Client: A phenylalanine sits on a loop at the very start of my target, beside an otherwise largely helical site. The protein is a hemerythrin-like metal-binding protein from Eubacteriales.

Target sequence: MFDFAFDWIKELETGDELIDQQHKEFFRIGRDIEQLLVRKCIGVQEQELLDIVCELREYVSYHFYTEETIMRQKGYSNYELHVKEHLGFRKYVMEIDCPALAKNPYKELKAIKTMIQSWVFNHMMSEDVRMINEIQPENIKKK

Starting minibinder, 80 residues: NPKAENYSELDRRFMRELAPMIKHSTRGLIADFEKEVAALEAKGGKMSKSDKEAYELNSRRAALFKEFLASFKELEKEDQ

Predicted starting complex, target first:
């Protein structure tokens, strides 16, 4: 398994302070998952697992709303594709089977880690960088 | 398959629905980073400080994304 560890590194910066800060919050969730996987999930409490899913679901609600609002306000040219990728990730996260996660946390967290790693490299380093490069960084505002 | 219990339905969905597109776009990103590295290498001793910084950044990005792409081989083994 590719061992990314979710330590923040310069290579992943979009160059926008707000977006990079929100990406760092996602990395913290990834580090929590990694810490559980390093221990093989021995001794994990069900509430710890549910908290991780809750944080992921909050992330897709909060962060995607922020980005989509900025994209609409600035007229980002590739808005439709960007939203389509957000919808795909949101669907995956909302469909996490919490009973299955509680029953076999090591297996399910490994699968979740694989998907969130792909999100980092494919969306954050592709579409979010493209978005920031097109719109002026100092003009980004939340609604 | 000796132990399907170690391979989640989430992994199956990821490998079927997302992984082919992700591998394709990742290869494209690697090619972009390597193209920038090659362009900077063509400058040789004429690289500015910012050129050297871009060279190091794109080289490290290319290496990092190659490691990510290679990880799909391990996941494909678990899938069968």
């Amino acid at each position: 398994m590719f061992d990314f560890a979710f330590d923040w590194i310069k290579e992943l910066e979009t160059g926008d302070e707000l977006i990079d800060q929100q990406h760092k919050e996602f990395f913290r969730i990834g580090r929590d998952i990694e810490q559980l996987l390093v221990r093989k999930c021995i001794g994990v409490q069900e509430q710890e697992l549910l908290d991780i899913v809750c944080e992921l679901r909050e992330y897709v609600s909060y962060h995607f709303y922020t980005e989509e609002t900025i994209m609409r306000q600035k007229g980002y040219s590739n808005y439709e594709l960007h939203v389509k990728e957000h919808l795909g990730f949101r669907k995956y996260v909302m469909e996490i089977d919490c009973p299955a996660l509680a029953k076999n946390p090591y297996k399910e967290l490994k699968a979740i880690k694989t998907m969130i790693q792909s999100w980092v490299f494919n969306h954050m380093m592709s579409e979010d960088v493209r978005m920031i490069n097109e719109i002026q960084p100092e003009n980004i505002k939340k609604k | 398959n000796p132990k399907a219990e170690n391979y989640s339905e989430l992994d199956r969905r990821f490998m079927r629905e997302l992984a082919p597109m992700i591998k394709h776009s990742t290869r494209g990103l690697i090619a972009d980073f390597e193209k920038e590295v090659a362009a900077l290498e063509a400058k040789g001793g004429k690289m500015s400080k910012s050129d050297k910084e871009a060279y190091e950044l794109n080289s490290r990005r290319a290496a990092l994304f190659k490691e990510f792409l290679a990880s799909f081989k391990e996941l494909e083994k678990e899938d069968q």

Consultant: That is the target's Phe2, and the binder's second helix meets it with Leu64, Glu67, Phe68 and Ser71. The first helix lies along the target's Tyr92, Met115 and Asn122. All structures and outcomes here are computed predictions, and none is confirmed by experiment. Each variant is compared with the baseline, the best design up to that point.

Client: In the first helix, Leu29 rests against the target's Ser126. What does L29G do?

Consultant: Predicted affinity is higher, and this variant becomes the baseline. Gly29 only grazes the target's Ser126 and Arg130, but binder Glu17 gains a salt bridge to target Lys91, and binder Leu18 meets target Gly88. Removing the side chain may let the helix settle more favorably.

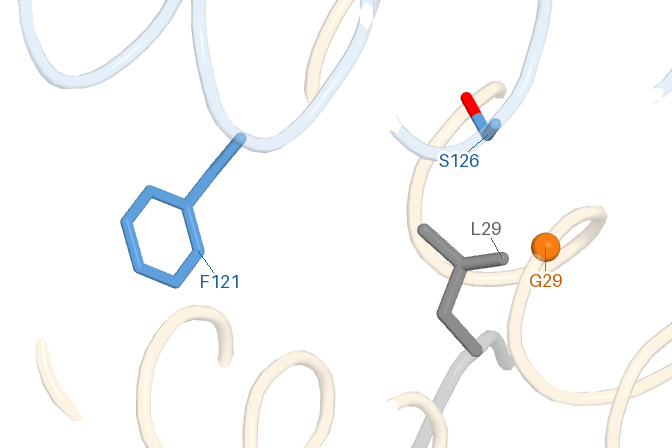
L29G near the target's Phe121 and Ser126, with the old side chain in gray, the new residue in orange and target residues in blue. These views use one predicted model apiece and draw its polar contacts as dashes; the text follows the consensus of the predictions, so the two can differ.

Client: And N6Q, in the opening loop, where Asn6 just brushes the target's Lys107?

Consultant: It ranks about the same, so the baseline stays. Gln6 skims the target's Lys107 and Lys110, probably too lightly for a longer amide to matter.

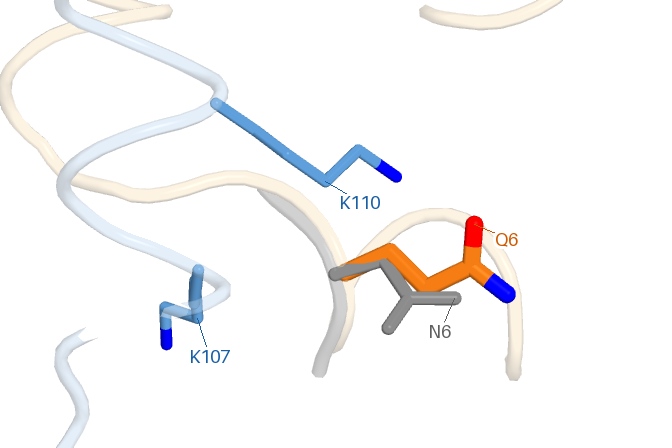
N6Q beside the target's Lys107 and Lys110.

Client: Glu78, late in the second helix, has no lasting contact with the target. How does E78D fare?

Consultant: The mutation is predicted to be harmless, but is not kept. Asp78 finds no partner either, and it carries the same charge.

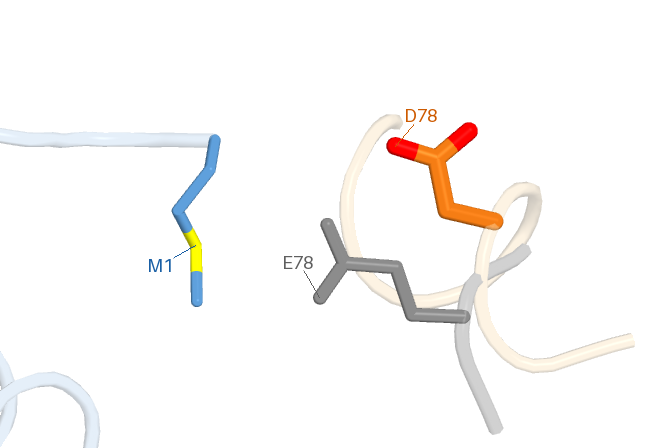
E78D, shown with the target's Met1.

Client: Glu74, a turn earlier, also lacks a steady partner. What about E74F?

Consultant: That comes out behind in the prediction. Phe74 hardly reaches the target's Met1, and binder Ser8 loses its contact with target Lys107. The ring may simply find nowhere to bury itself.

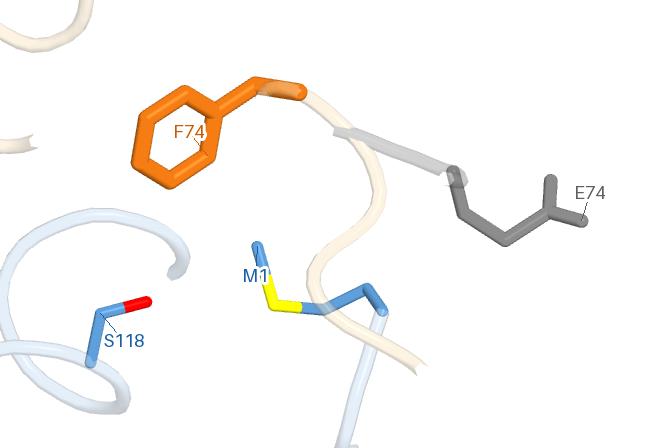
E74F near the target's Met1 and Ser118, with the old binder overlaid on the new pose.

Client: Phe14, in the first helix, lies against the target's Met115 and Ser118. What happens with F14V?

Consultant: The modelled interaction gets far weaker. The binder can no longer be placed reliably, so there are no new contacts to describe. Valine is probably too short to cover the surface the ring covers, and its branched side chain is less suited to a helix.

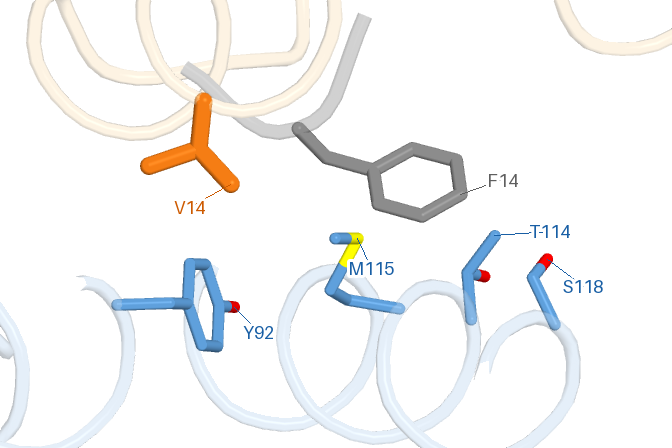
F14V with the target's Tyr92, Thr114, Met115 and Ser118.

Client: In the second helix, Leu57 leans on the target's Glu11. How does L57E do?

Consultant: It ranks far worse, and the prediction yields no dependable arrangement of the complex. A plausible cause is that a nonpolar contact gives way to a negative charge right beside a negatively charged target residue.

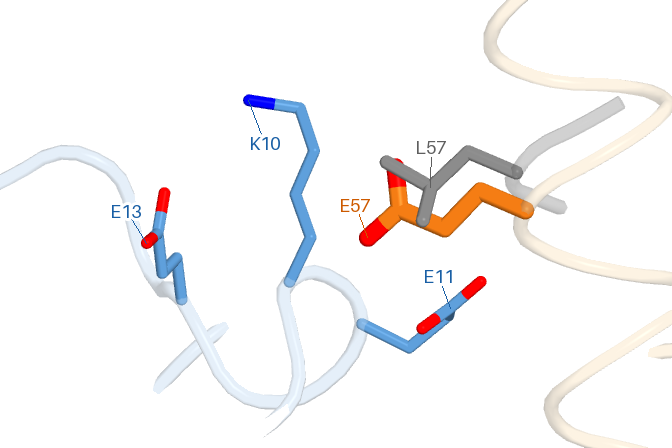
L57E with the target's Lys10, Glu11 and Glu13.

Client: Further along that helix, Phe65 touches the target's Phe121, Met125 and Ser126. What does F65L give?

Consultant: It comes out ahead in the prediction and joins L29G in the baseline. Leu65 keeps the target's Phe121 and Met125 but lets go of Ser126. Nearby hydrogen bonds rearrange: binder Ser25 switches from target Ser126 to Glu85, the backbone of binder Gly28 reaches target Arg130, and binder Thr26 releases target Asn122. A smaller hydrophobic side chain may preserve the useful packing while giving the first helix room to adjust.

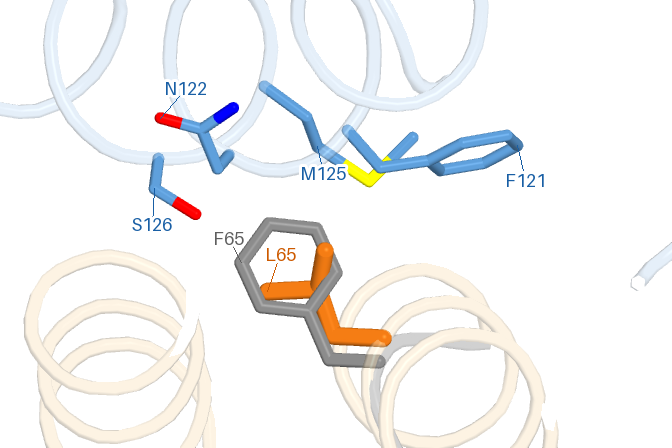
F65L among the target's Phe121, Asn122, Met125 and Ser126.

Client: Ser50, early in the second helix, makes no regular contact with the target. What about S50W?

Consultant: Predicted affinity is essentially unchanged, and serine stays. Trp50 does reach Lys142 in the target's tail, but a contact with a probably mobile chain end may be worth little.

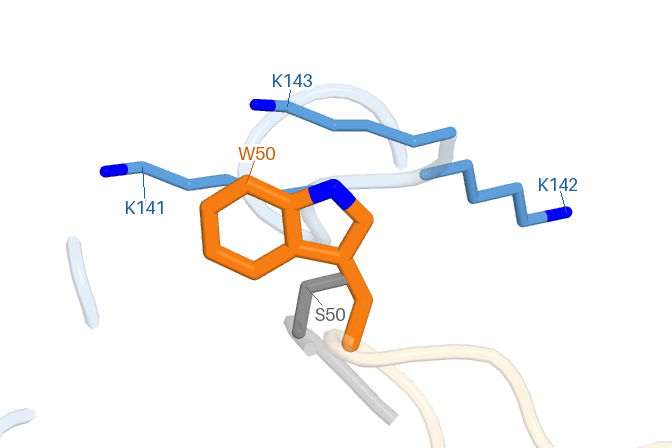
S50W beside the target's Lys141, Lys142 and Lys143.

Client: The binder's Asp11, in the first helix, sits against the target's Ala111. How does D11E compare?

Consultant: The two rank about level, so aspartate remains. The new glutamate only brushes the target's Ala111 and Thr114, which suggests that the original contact contributes little.

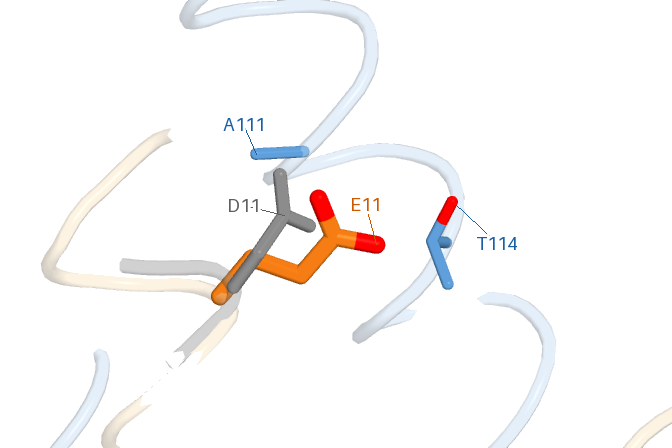
D11E near the target's Ala111 and Thr114.

Client: Back in the opening loop, Ser8 rests on the target's Lys107. What is the effect of S8F?

Consultant: It is predicted to be harmful. Phe8 makes only glancing contact with that lysine, the backbone of binder Glu5 loses its hydrogen bond to it, and binder Asp11 leaves target Ala111. The bulky ring seems to displace the loop.

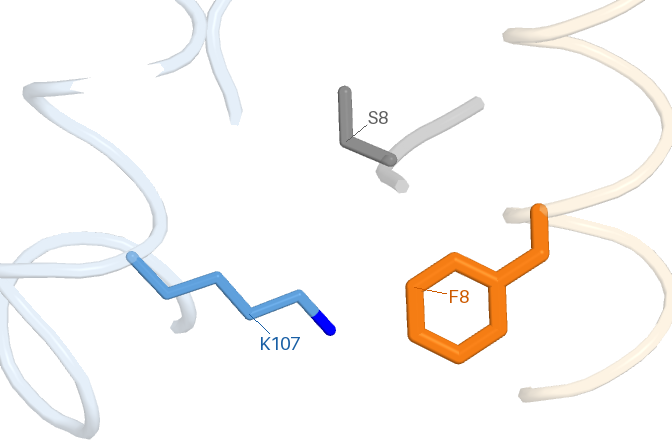
S8F beside the target's Lys107, with the old binder overlaid on the new pose.

Client: Ser25, in the first helix, hydrogen-bonds to the target's Glu85 and Glu127. What does S25R do?

Consultant: Predicted affinity is much lower. Arg25 does form a salt bridge with the target's Glu85 and hydrogen bonds with its Asn122 and His123. However, the binder loses backbone hydrogen bonds from Gly28 to target Arg130 and from Glu5 to target Lys107. Accommodating so long a side chain may disturb the wider fit, despite the matching charge.

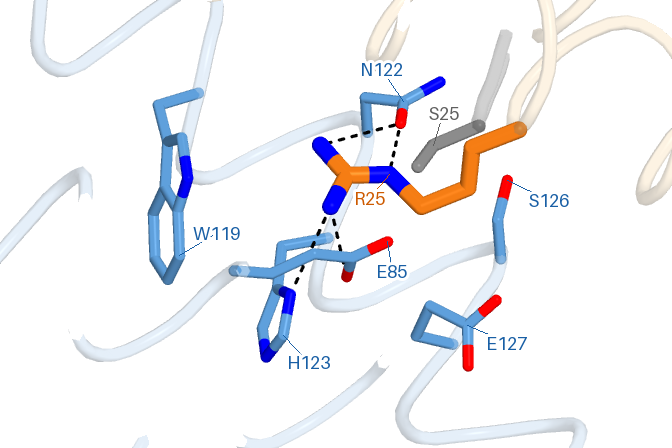
S25R among the target's Glu85, Trp119, Asn122, His123, Ser126 and Glu127.

Client: Ser71, in the second helix, touches the target's Phe2 and hydrogen-bonds to its backbone. And S71D?

Consultant: Against this baseline it ranks worse. Asp71 keeps both interactions and also meets the target's Met1, so the contacts do not explain the drop.

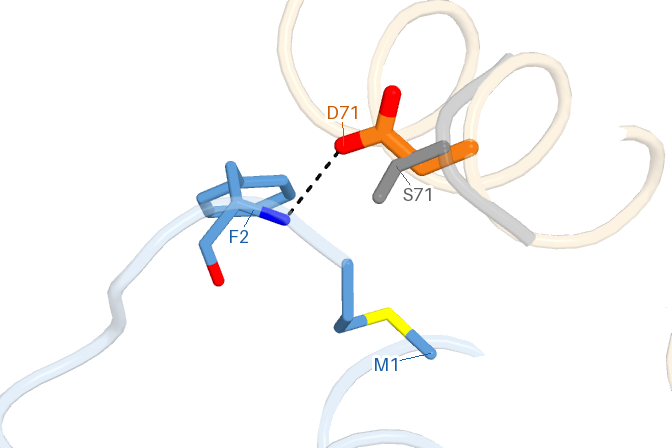
S71D beside the target's Met1 and Phe2.

Client: Leu10, in the first helix, nestles against the target's Tyr92, Ile96 and Ile112. How does L10K fare?

Consultant: The modelled interaction is about as strong as before, and leucine stays. Lys10 gives up that hydrophobic packing and hydrogen-bonds to the backbone of target Glu95, perhaps offsetting the loss.

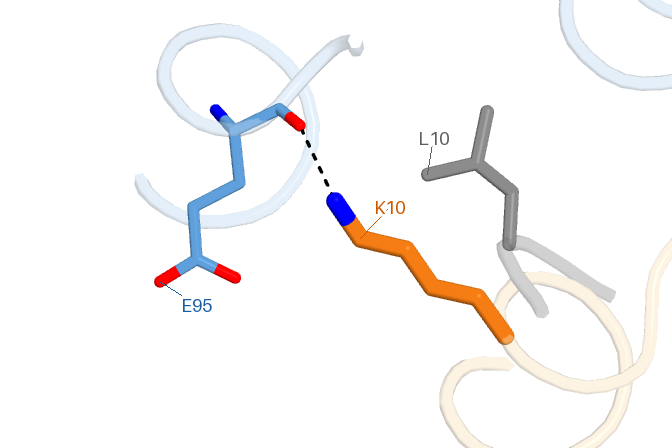
L10K near the target's Glu95, with the old binder overlaid on the new pose.

Client: What about N6T, at the loop asparagine that brushes the target's Lys107?

Consultant: It makes no real difference to the ranking and is not carried forward. Thr6 only skims the target's Lys107 and Ala111. As with glutamine, the position appears too peripheral to matter much.

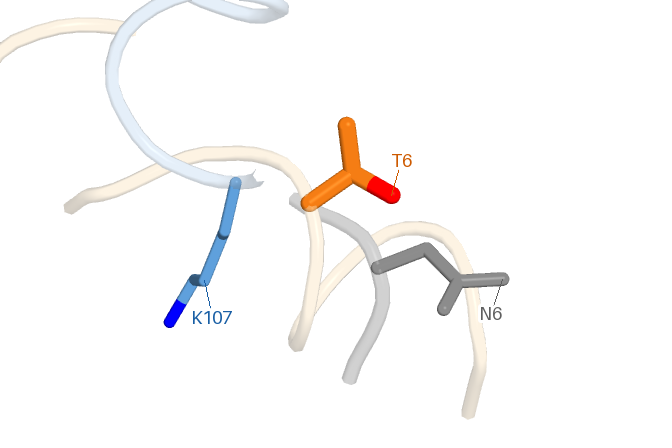
N6T beside the target's Lys107.

Client: Asp79, at the end of the second helix, has no stable partner on the target. What happens with D79V?

Consultant: The modelled interaction gets stronger, and the mutation enters the baseline. Val79 settles against the target's Met115, while binder Tyr7 gains contacts with that methionine and target Ala111. Some contacts go, including binder Leu65 with target Phe121. Replacing a charge with a nonpolar group probably helps the binder close around the methionine.

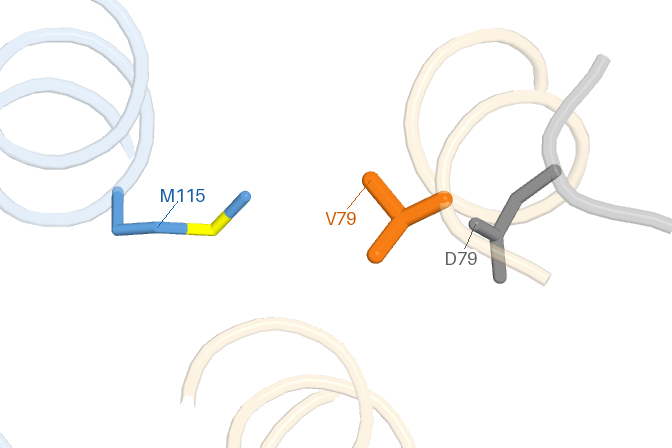
D79V with the target's Met115.

Client: Phe68, in the same helix, contacts the target's Phe2, Ser118, Phe121 and Asn122. How does F68Y do?

Consultant: It comes out even in the prediction, so phenylalanine remains. Tyr68 keeps those neighbors and adds a hydrogen bond to the backbone of target Ser118, while binder Leu75 replaces Val79 against target Met115. The shared aromatic ring likely does most of the work.

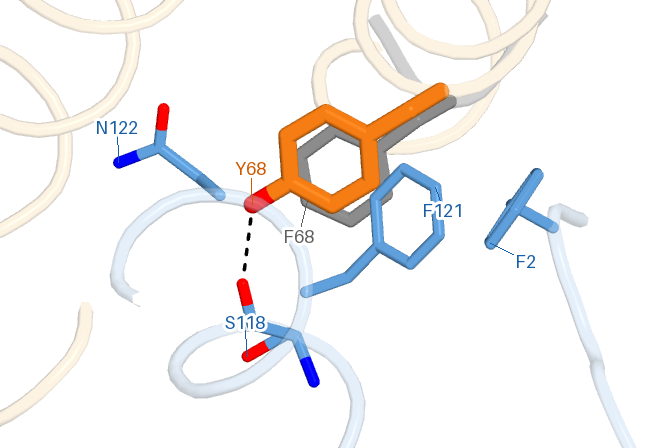
F68Y among the target's Phe2, Ser118, Phe121 and Asn122.

Client: Arg60, also in the second helix, forms a salt bridge with the target's Glu11. What about R60K?

Consultant: Predicted affinity holds steady, and the baseline is unchanged. Lys60 still lies against that glutamate without the salt bridge, suggesting that the bridge is dispensable.

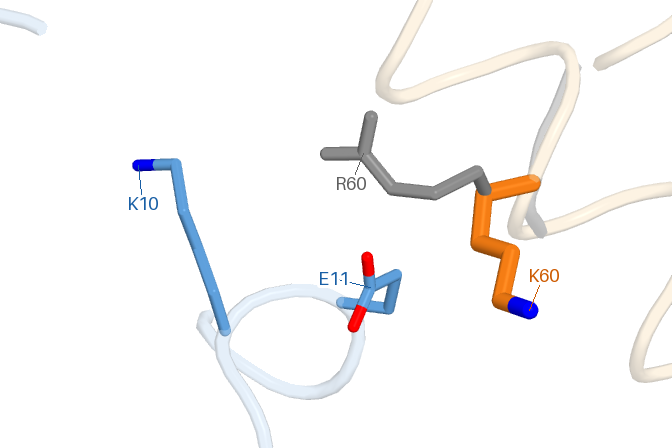
R60K near the target's Lys10 and Glu11.

Client: With D79V in place, Ser71 touches the target's Met1 and Phe2 and still bonds to the latter's backbone. What does S71D do here?

Consultant: This time it ranks about the same, and it is not adopted. Asp71 reproduces the serine's contacts. Its earlier cost apparently depends on the surrounding design, though it is not predicted to help in either setting.

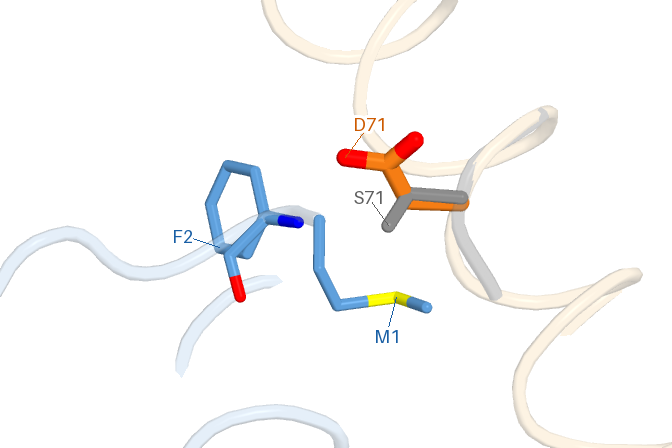
S71D with the target's Met1 and Phe2.

Client: Which design is best overall?

Consultant: The one combining L29G, F65L and D79V. It ranks far better than the start, and its interface is predicted with confidence.

Its sequence: NPKAENYSELDRRFMRELAPMIKHSTRGGIADFEKEVAALEAKGGKMSKSDKEAYELNSRRAALLKEFLASFKELEKEVQ

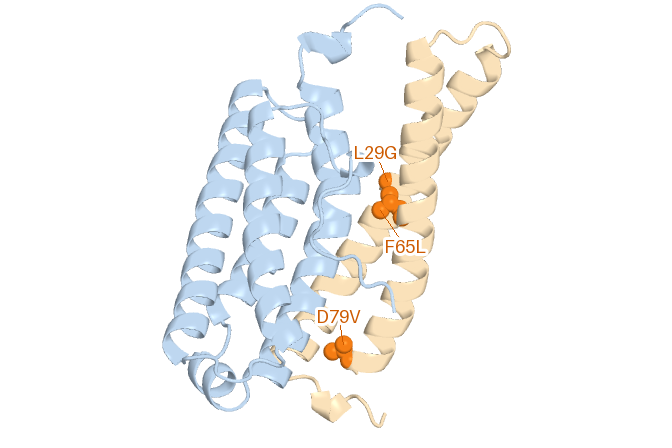
The whole final complex, with the target in pale blue, the binder in pale orange and the changes L29G, F65L and D79V as orange spheres.

Client: So what does this target want from a binder?

Consultant: The predictions favor nonpolar coverage of its helical face. The binder's Phe14 lies against the target's Tyr92, Met115 and Trp119, and valine at binder position 79 joins it on the methionine. Leucine is preferred to phenylalanine at position 65, against target Met125. Position 68 takes either phenylalanine or tyrosine beside the target's Phe2 and Phe121, while binder Leu57 supplies an uncharged contact with target Glu11.

They also favor small residues in several places: glycine at binder position 29, serine at 25 for hydrogen bonds to the target's Asn122 and Glu127, and serine at 8 in the loop. Serine at 71 suffices for the bond to the backbone of target Phe2. Binder positions 6, 10, 11, 50, 60 and 78 tolerate the substitutions examined.

The changes to avoid most are shrinking Phe14 to valine, putting an acid at 57 and placing arginine at 25. Phenylalanine at 8 or 74 is also disfavored. Extra contacts alone do not ensure higher predicted affinity, so a side chain should suit its own patch of the target while leaving the rest of the binder well seated.